Shaping a minibinder against an HsdR N-terminal domain protein

The target is a type I restriction enzyme HsdR N-terminal domain-containing protein from Rhodothermales, and the sequence here may be just one domain of it. Its binding site combines helical and strand residues, with aromatic side chains alongside polar ones.

Target sequence: MQALALPAINAKMTERDEALHIHDPVRQKYVRCTPEEWVRQHWIHFLRNARNVPLGLITVEQAFTWQERIHRADLVVHTRSGNPLVLLECKAPSVPLTQDVFDQTSRYNQVLQAPFWVASNGHLHYVCRVDPGAGKAEFLDELPTYDELCAKASST

Starting minibinder, 88 residues: MPLASFSAFYEFAERRARARARRRGRRGAAELDVKAVFLMWSQLLSRPDLSEEQIEEIVDRFLEVIEENGTITYEEIERIVEEYLREQ

Predicted structure:
Amino acid sequence: MQALALPAINAKMTERDEALHIHDPVRQKYVRCTPEEWVRQHWIHFLRNARNVPLGLITVEQAFTWQERIHRADLVVHTRSGNPLVLLECKAPSVPLTQDVFDQTSRYNQVLQAPFWVASNGHLHYVCRVDPGAGKAEFLDELPTYDELCAKASST
Amino acid sequence: MPLASFSAFYEFAERRARARARRRGRRGAAELDVKAVFLMWSQLLSRPDLSEEQIEEIVDRFLEVIEENGTITYEEIERIVEEYLREQ
């Protein structure tokens, strides 16, 4: 299992159909542990353990409609009121974070309207605070805690 | 349209950066920092009244700052756009 630039996780692992599977606490089942899934599970554990995000406020592969097509957001953290707070896009560690991931993330966030987004391949993480109506964007060195995110989202 | 997507804008800005470098006799111009370009795009996208010519002129001003300082901040981007519009 490849080490990432995120806190190590002690995830439940099993082998099924000659492929490694990892327990996903959000979906409450074992899923195939692809390189991208490895990054996603590190983020789920980080959000819960290091940023105090309630597990019940994280969704995986959330469906939404954009230009009359169904898309799936990788991870979305929600406020307690149910509004999108953080949109996260995870890539496999071998995938460089180029303009394509910024393009994808910005398109998805046109619909979701989260005040923060993250793009990560497990080694490099971009964390951005956005206010699209004001044309503001600010890159942060790290993702704040859940309470800090909620407080920042409420202040303009 | 250079603002149609982030990728379109990135390619547009990179093309202008290369053209500016060639006029100065430089080769192997550094790739633009994707974060800086995202800040530039976000600001310009919020102003739907800009013509393509105005976008080109504003981007050239952004690039002048990047060439001089190696990067550009959100505050510099905002200031450049506001100053440009006052001159119009």

All structures and effects here are computed rather than measured, and each outcome reflects how a predicted interface is rated.

At the start, binder helix 1 meets the target's helical stretch: F6 lies against target Q99, F102 and D103, Y10 touches Q99, and the backbones of F6 and S7 hydrogen-bond to D103. On binder helix 2, V34 meets target F102, K35 meets Y126 and F139, L39 meets A137 and F139, and W41 meets S106. Binder F38 sits among target F102, W117, C128, A137 and F139, while Y74 on helix 4 rests against target K136. Mutations are always in the binder, and each step is built on and compared with the baseline, the best design so far.

Step 1 makes F6I, Y10F and Y74W, and the design ranks far lower. It loses the ring beside target F102 and the hydroxyl of the tyrosine touching Q99, and puts a larger ring by K136. The variant cannot be placed reliably on the target, so there are no new contacts to show which change matters.

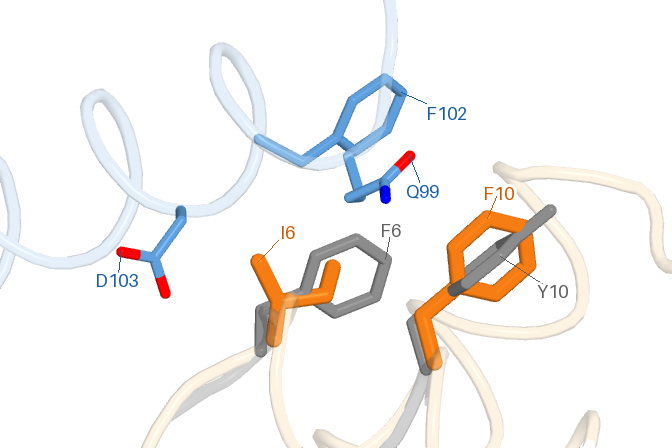
F6I and Y10F laid onto the baseline pose near target Q99, F102 and D103, with old side chains gray, new ones orange and target residues blue. Only one of the repeated predictions is pictured each time, with dashes for its possible hydrogen bonds; the text follows the consensus of the predictions, so the two can differ.

Step 2 combines V34P, F38G and W41Y, with a strongly negative predicted effect. The binding pose becomes uncertain. Glycine removes the whole side chain that sat among target F102, W117 and F139, which probably leaves a cavity, although the residues facing F102 and S106 change too.

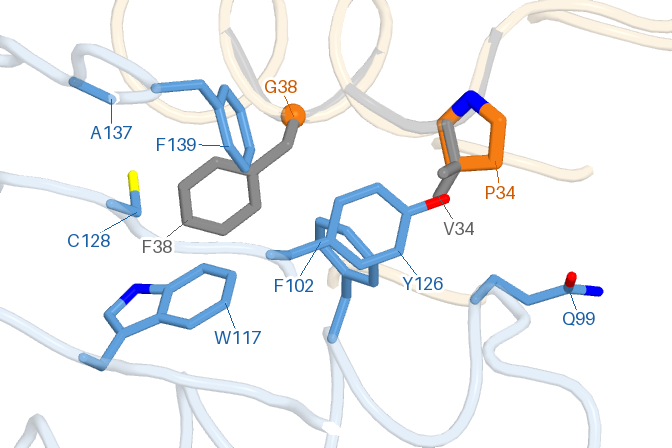
F38G and V34P overlaid on the baseline pose, with target Q99, F102, W117 and F139.

With F6Y, F38M and S42A in step 3, the modelled interface deteriorates sharply. Methionine is hydrophobic but lacks the flat, rigid face that F38 offers the target's aromatics. Position 6 also gains a hydroxyl, and position 42 loses one near target G135 and A137. Without a dependable pose, the lost ring is only a likely cause.

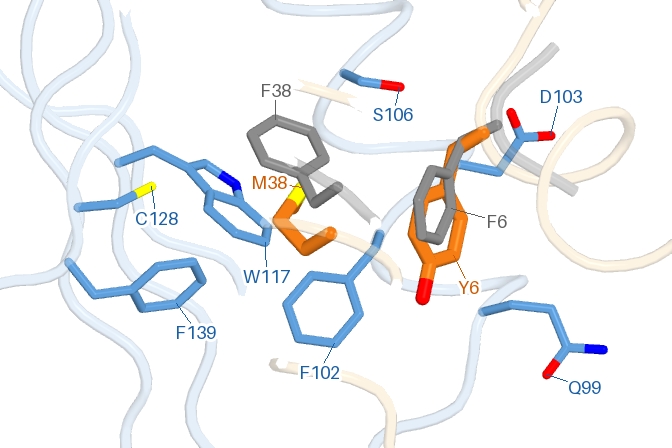
F38M and F6Y beside target F102, D103, W117 and F139.

Step 4, F6M, F38M and W41R, is predicted to diminish binding greatly. Aromatic side chains give way to flexible ones, including a charged arginine where tryptophan met target S106. No clear docking emerges, plausibly because so much shaped hydrophobic surface goes at once.

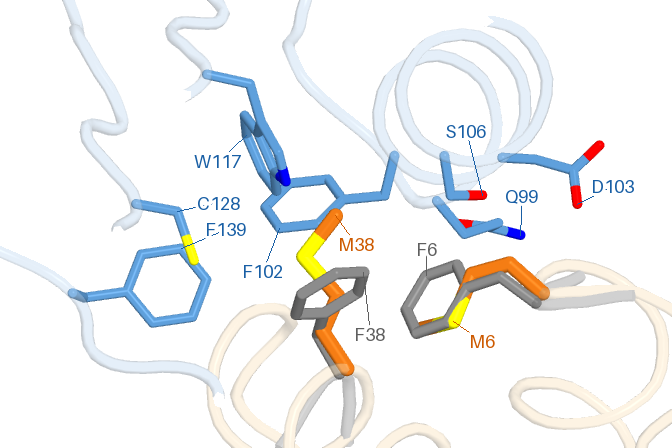
F38M and F6M superimposed on the baseline pose near target F102, D103, W117 and F139.

Step 5 pairs S5D with F38V and ranks far below the baseline. Valine is probably too short to fill the phenylalanine's space. Meanwhile, loop residue 5, which only grazed target D103, now carries a charge that could repel it. The pose is too uncertain to separate these explanations.

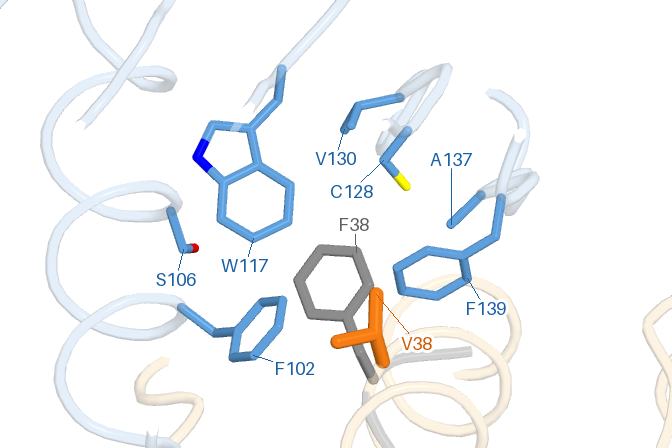
F38V among target F102, W117, C128, A137 and F139.

For S7D and F38E in step 6, the predicted effect is again strongly negative. One carboxylate goes where the binder backbone bonded to acidic target D103, and the other into hydrophobic surroundings, where shedding water is costly for a charge. Either could explain why the binder finds no settled position.

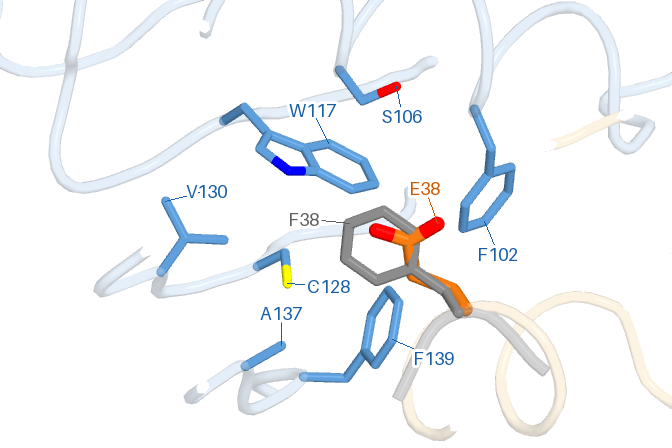
F38E laid onto the baseline pose among target F102, W117, C128 and F139.

Step 7 introduces F6L and Y10L, and the design ranks much lower. Both helix 1 positions stay hydrophobic but lose the rings that lay against target Q99, and the placement becomes unreliable. Since F38 is intact, this suggests that helix 1 matters in its own right and needs more than hydrophobicity.

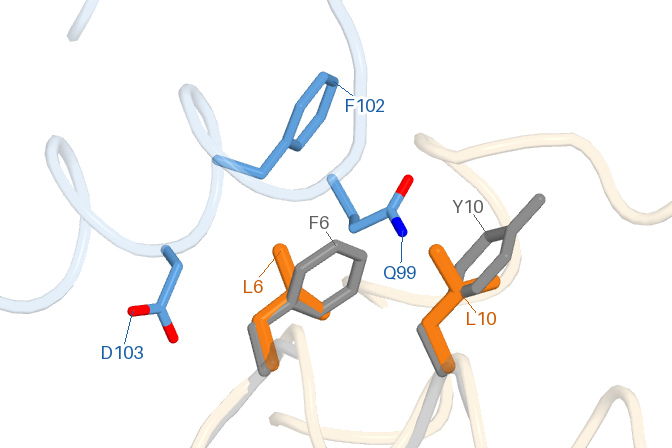
F6L and Y10L overlaid on the baseline pose by target Q99, F102 and D103.

In step 8, L39Y and Q43M make the modelled interface deteriorate badly. Tyrosine may be too bulky for the leucine's place against target A137 and F139, while methionine removes an amide that skimmed A134 and G135. There is no trustworthy pose to confirm any crowding.

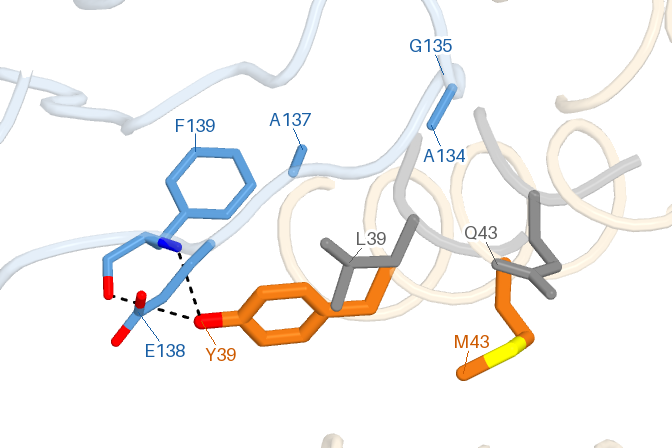
L39Y and Q43M near target A134, G135, A137 and F139.

Step 9 tries Q43S and Y74E, which are predicted to weaken binding severely. Glutamate might seem a natural partner for target K136, but it gives up the ring that rested on that lysine, and serine has less reach toward A134 and G135. The complex is poorly defined, and the starting design remains the baseline.

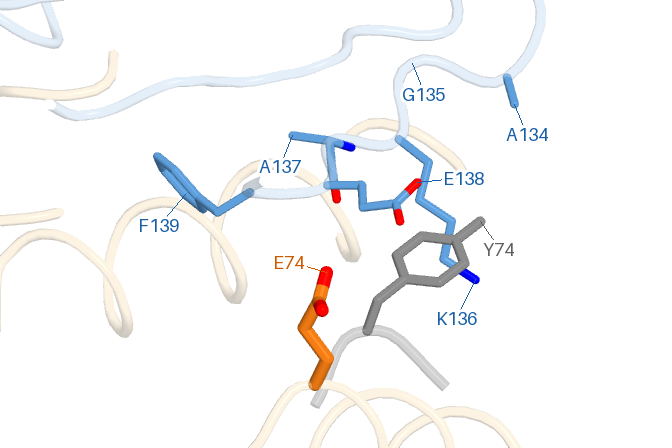
Y74E beside target K136 and its neighbours from A134 to F139.

Step 10 brings E31P, V34P and S42M, and the modelled interface improves. Where serine only brushed target G135 and A137, methionine lies against V130, P132 and A137. P34 keeps the contact with target F102, and loop residue 31 has no lasting contact before or after. Elsewhere, binder S7 gains a hydrogen bond to target D103, F38 reaches V130, and Q43 bonds to G135 backbone to backbone.

Covering more hydrophobic surface is the most visible explanation, though the prolines may also stiffen the start of helix 2. Proline is evidently acceptable at 34, which points to the other mutations in step 2. All three mutations carry forward.

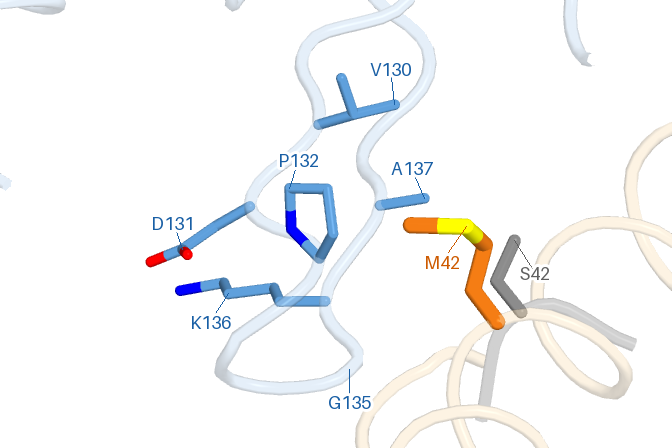
S42M with target V130, P132, G135 and A137.

Step 11 makes L39V and Q43N, and the ranking is essentially unchanged. Valine still meets target A137 and F139, and asparagine keeps the bond to G135, as is reasonable for a main-chain interaction. Binder Y74 shifts from target K136 to E138, and F38 loses touch with V130. Neither mutation is kept.

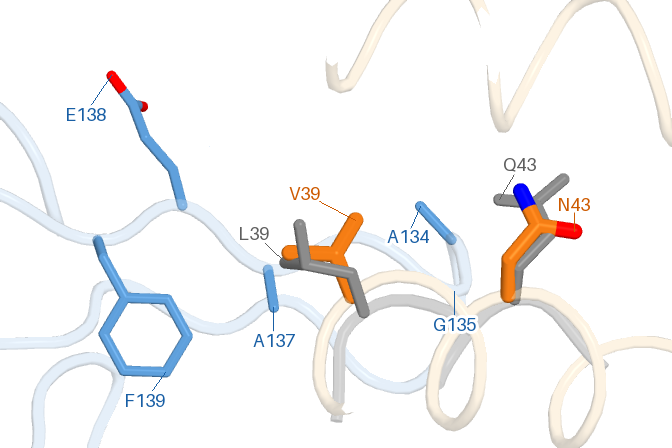
L39V and Q43N alongside target G135, A137 and F139.

F6L, Y10F and M42N in step 12 have a large negative predicted effect. Asparagine puts a short polar group where methionine covered target V130, P132 and A137. The helix 1 mutations facing Q99 have each appeared in an earlier low-ranking variant, however, and with the docking unresolved the blame cannot be assigned.

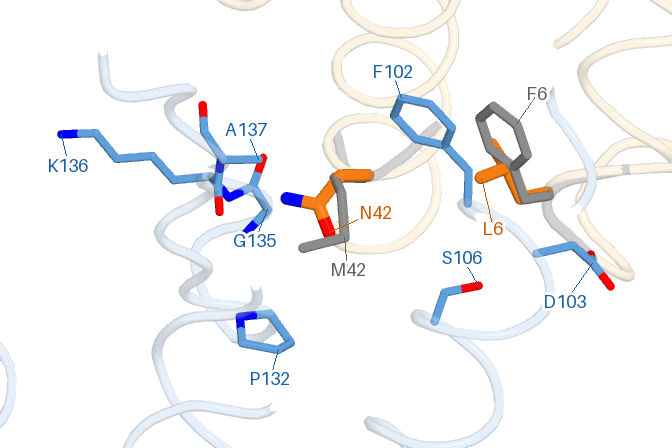
M42N and F6L superimposed on the baseline pose, with target F102, D103, P132 and A137.

Step 13, F6T with L39I, is predicted to boost binding. Threonine keeps the contacts with target Q99 and F102 and the backbone bond to D103, while adding a hydrogen bond to Q99 and settling against D103. Isoleucine touches A137 and F139 just as leucine did. Further hydrogen bonds appear from binder S7 to target D100, from the P34 backbone to Q99, and from Q43 to the backbone of G135.

A small hydroxyl-bearing residue seems to suit this polar patch better than the larger ones tried at position 6, although I39 may share the credit. Both mutations join the baseline.

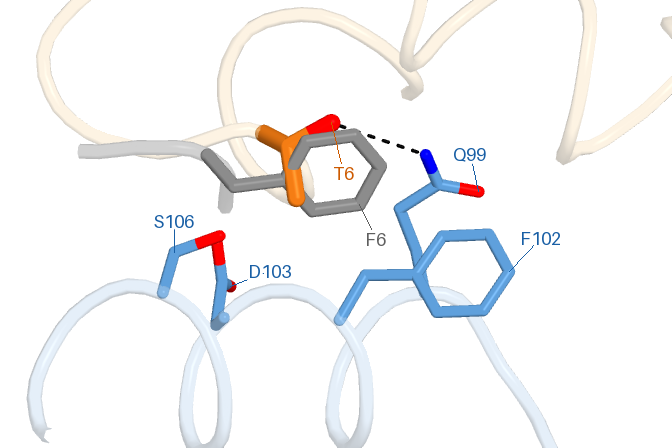
F6T next to target Q99, F102, D103 and S106.

Step 14 applies F38I, I39V and M42V, and ranks far lower. The binder can no longer be positioned with confidence. Valine at 39 was tolerated in step 11, so suspicion falls on the others: short, branched side chains may not reach target W117 and V130 as F38 and M42 do, and several together can destabilize a helix.

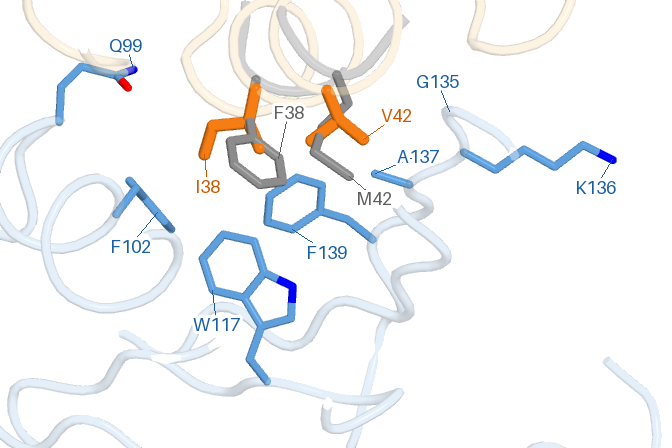
F38I and M42V facing target F102, W117, A137 and F139.

With L3V, Q43F and S46L in step 15, the predicted effect is positive. Serine 46 only skirted target P132 through G135, whereas leucine rests on A134 and G135, small residues that let a nonpolar side chain come close. F43 gives up the glutamine's side-chain bond to G135 but retains the main-chain one, and loop residue 3 still makes no steady contact. Binder Y74 gains a hydrogen bond to the backbone of target A134, while M42 loses P132. The leucine is a plausible source of the gain, though it is not tested alone, and all three mutations are kept.

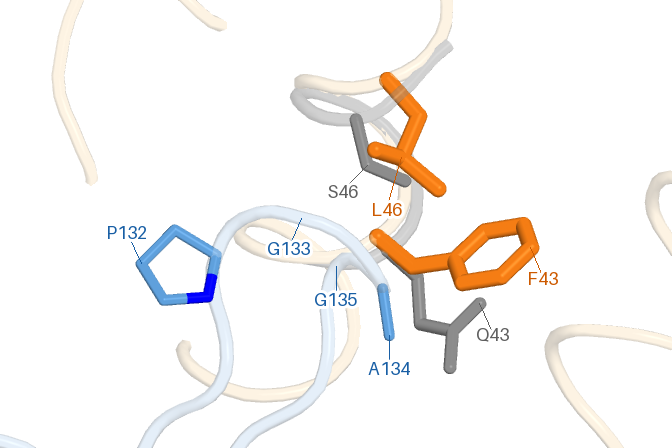
S46L and Q43F beside target P132, G133, A134 and G135.

Step 16 makes F38W, I39Y and F43N, and the modelled interface deteriorates drastically. Asparagine at 43 preserved the bond to target G135 in step 11, so the likelier trouble is the larger rings competing for room over A137 and F139. That would fit step 8, but no reliable pose is available to check it.

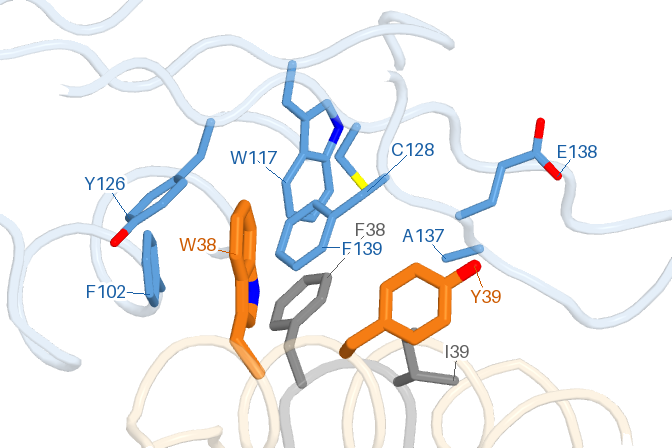
F38W and I39Y with target F102, W117, A137 and F139.

In step 17, P34I, L46E and E75Q leave the design ranking lower. Isoleucine keeps target F102 and the backbone bond to Q99, and also lies against T98, Q99 and Y126. E46 touches P132 and G135 in place of A134 and G135. Binder M42 regains target P132, Y74 loses its bond to A134, and position 75 on helix 4 has no stable contact either way. A broader footprint at 34 thus does not guarantee a gain. The new charge at 46 and the losses at A134 may outweigh it, but the contacts do not settle this.

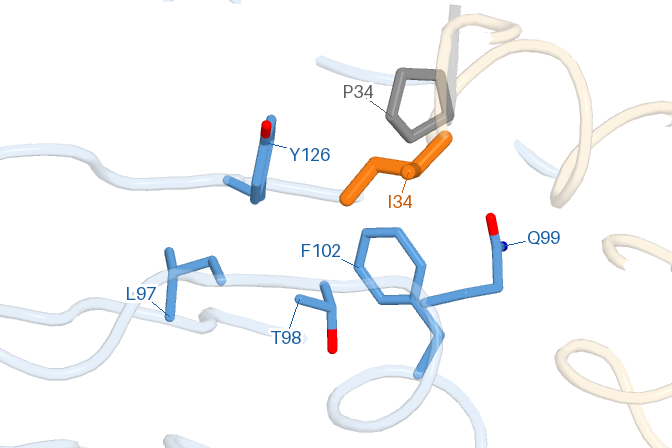
P34I near target T98, Q99, F102 and Y126.

Step 18 combines T6F, P34G and M42N, and is predicted to diminish binding steeply. It removes the hydroxyl that bonded to target Q99, swaps the proline against F102 for flexible glycine, and makes the residue over V130 and A137 polar. Any of these could account for the ill-defined pose, and the baseline stands.

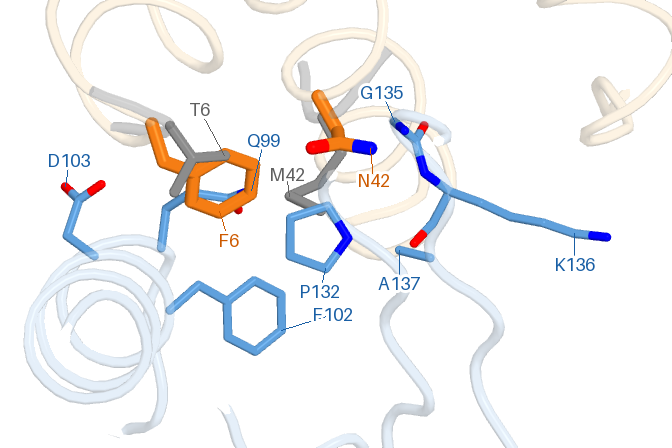
T6F and M42N laid onto the baseline pose near target Q99, D103, P132 and A137.

The best design is the one from step 15, carrying L3V, F6T, E31P, V34P, L39I, S42M, Q43F and S46L. It ranks far higher than the start, and its interface is predicted with confidence.

Final sequence: MPVASTSAFYEFAERRARARARRRGRRGAAPLDPKAVFIMWMFLLLRPDLSEEQIEEIVDRFLEVIEENGTITYEEIERIVEEYLREQ

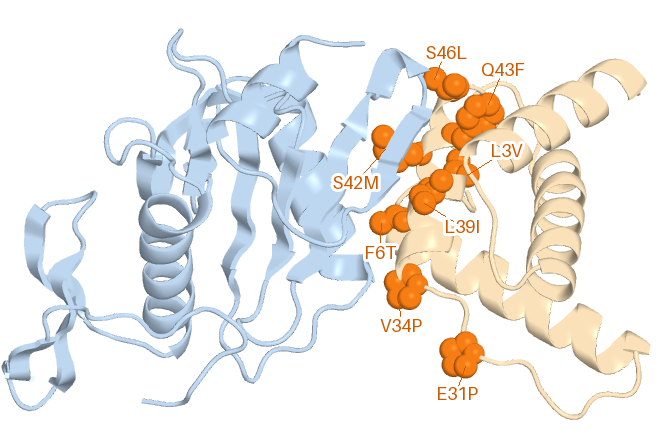
The whole final complex, with the target pale blue, the binder pale orange and the side chains that differ from the start as orange spheres.

The predictions favor a hydrophobic face on binder helix 2, centred on phenylalanine at 38 among target F102, W117, C128, A137 and F139. Every variant replacing it ranks far lower, though always with other mutations present. Around it, they favor a medium or small branched aliphatic residue at 39, methionine at 42 reaching target V130 and A137, and leucine at 46 over A134 and G135. Proline fits at 34, and position 43 accepts varied side chains, probably because its backbone makes the bond. Binder K35, W41 and Y74 keep their original contacts.

On helix 1, the predictions favor small hydrogen-bonding residues, T6 and S7, against target Q99, D100 and D103, with Y10 retained beside Q99. As far as these combined mutations can show, the things to avoid are any replacement of F38, tyrosine at 39, short or polar residues at 42, and acidic side chains near target D103 or at binder positions 46 and 74.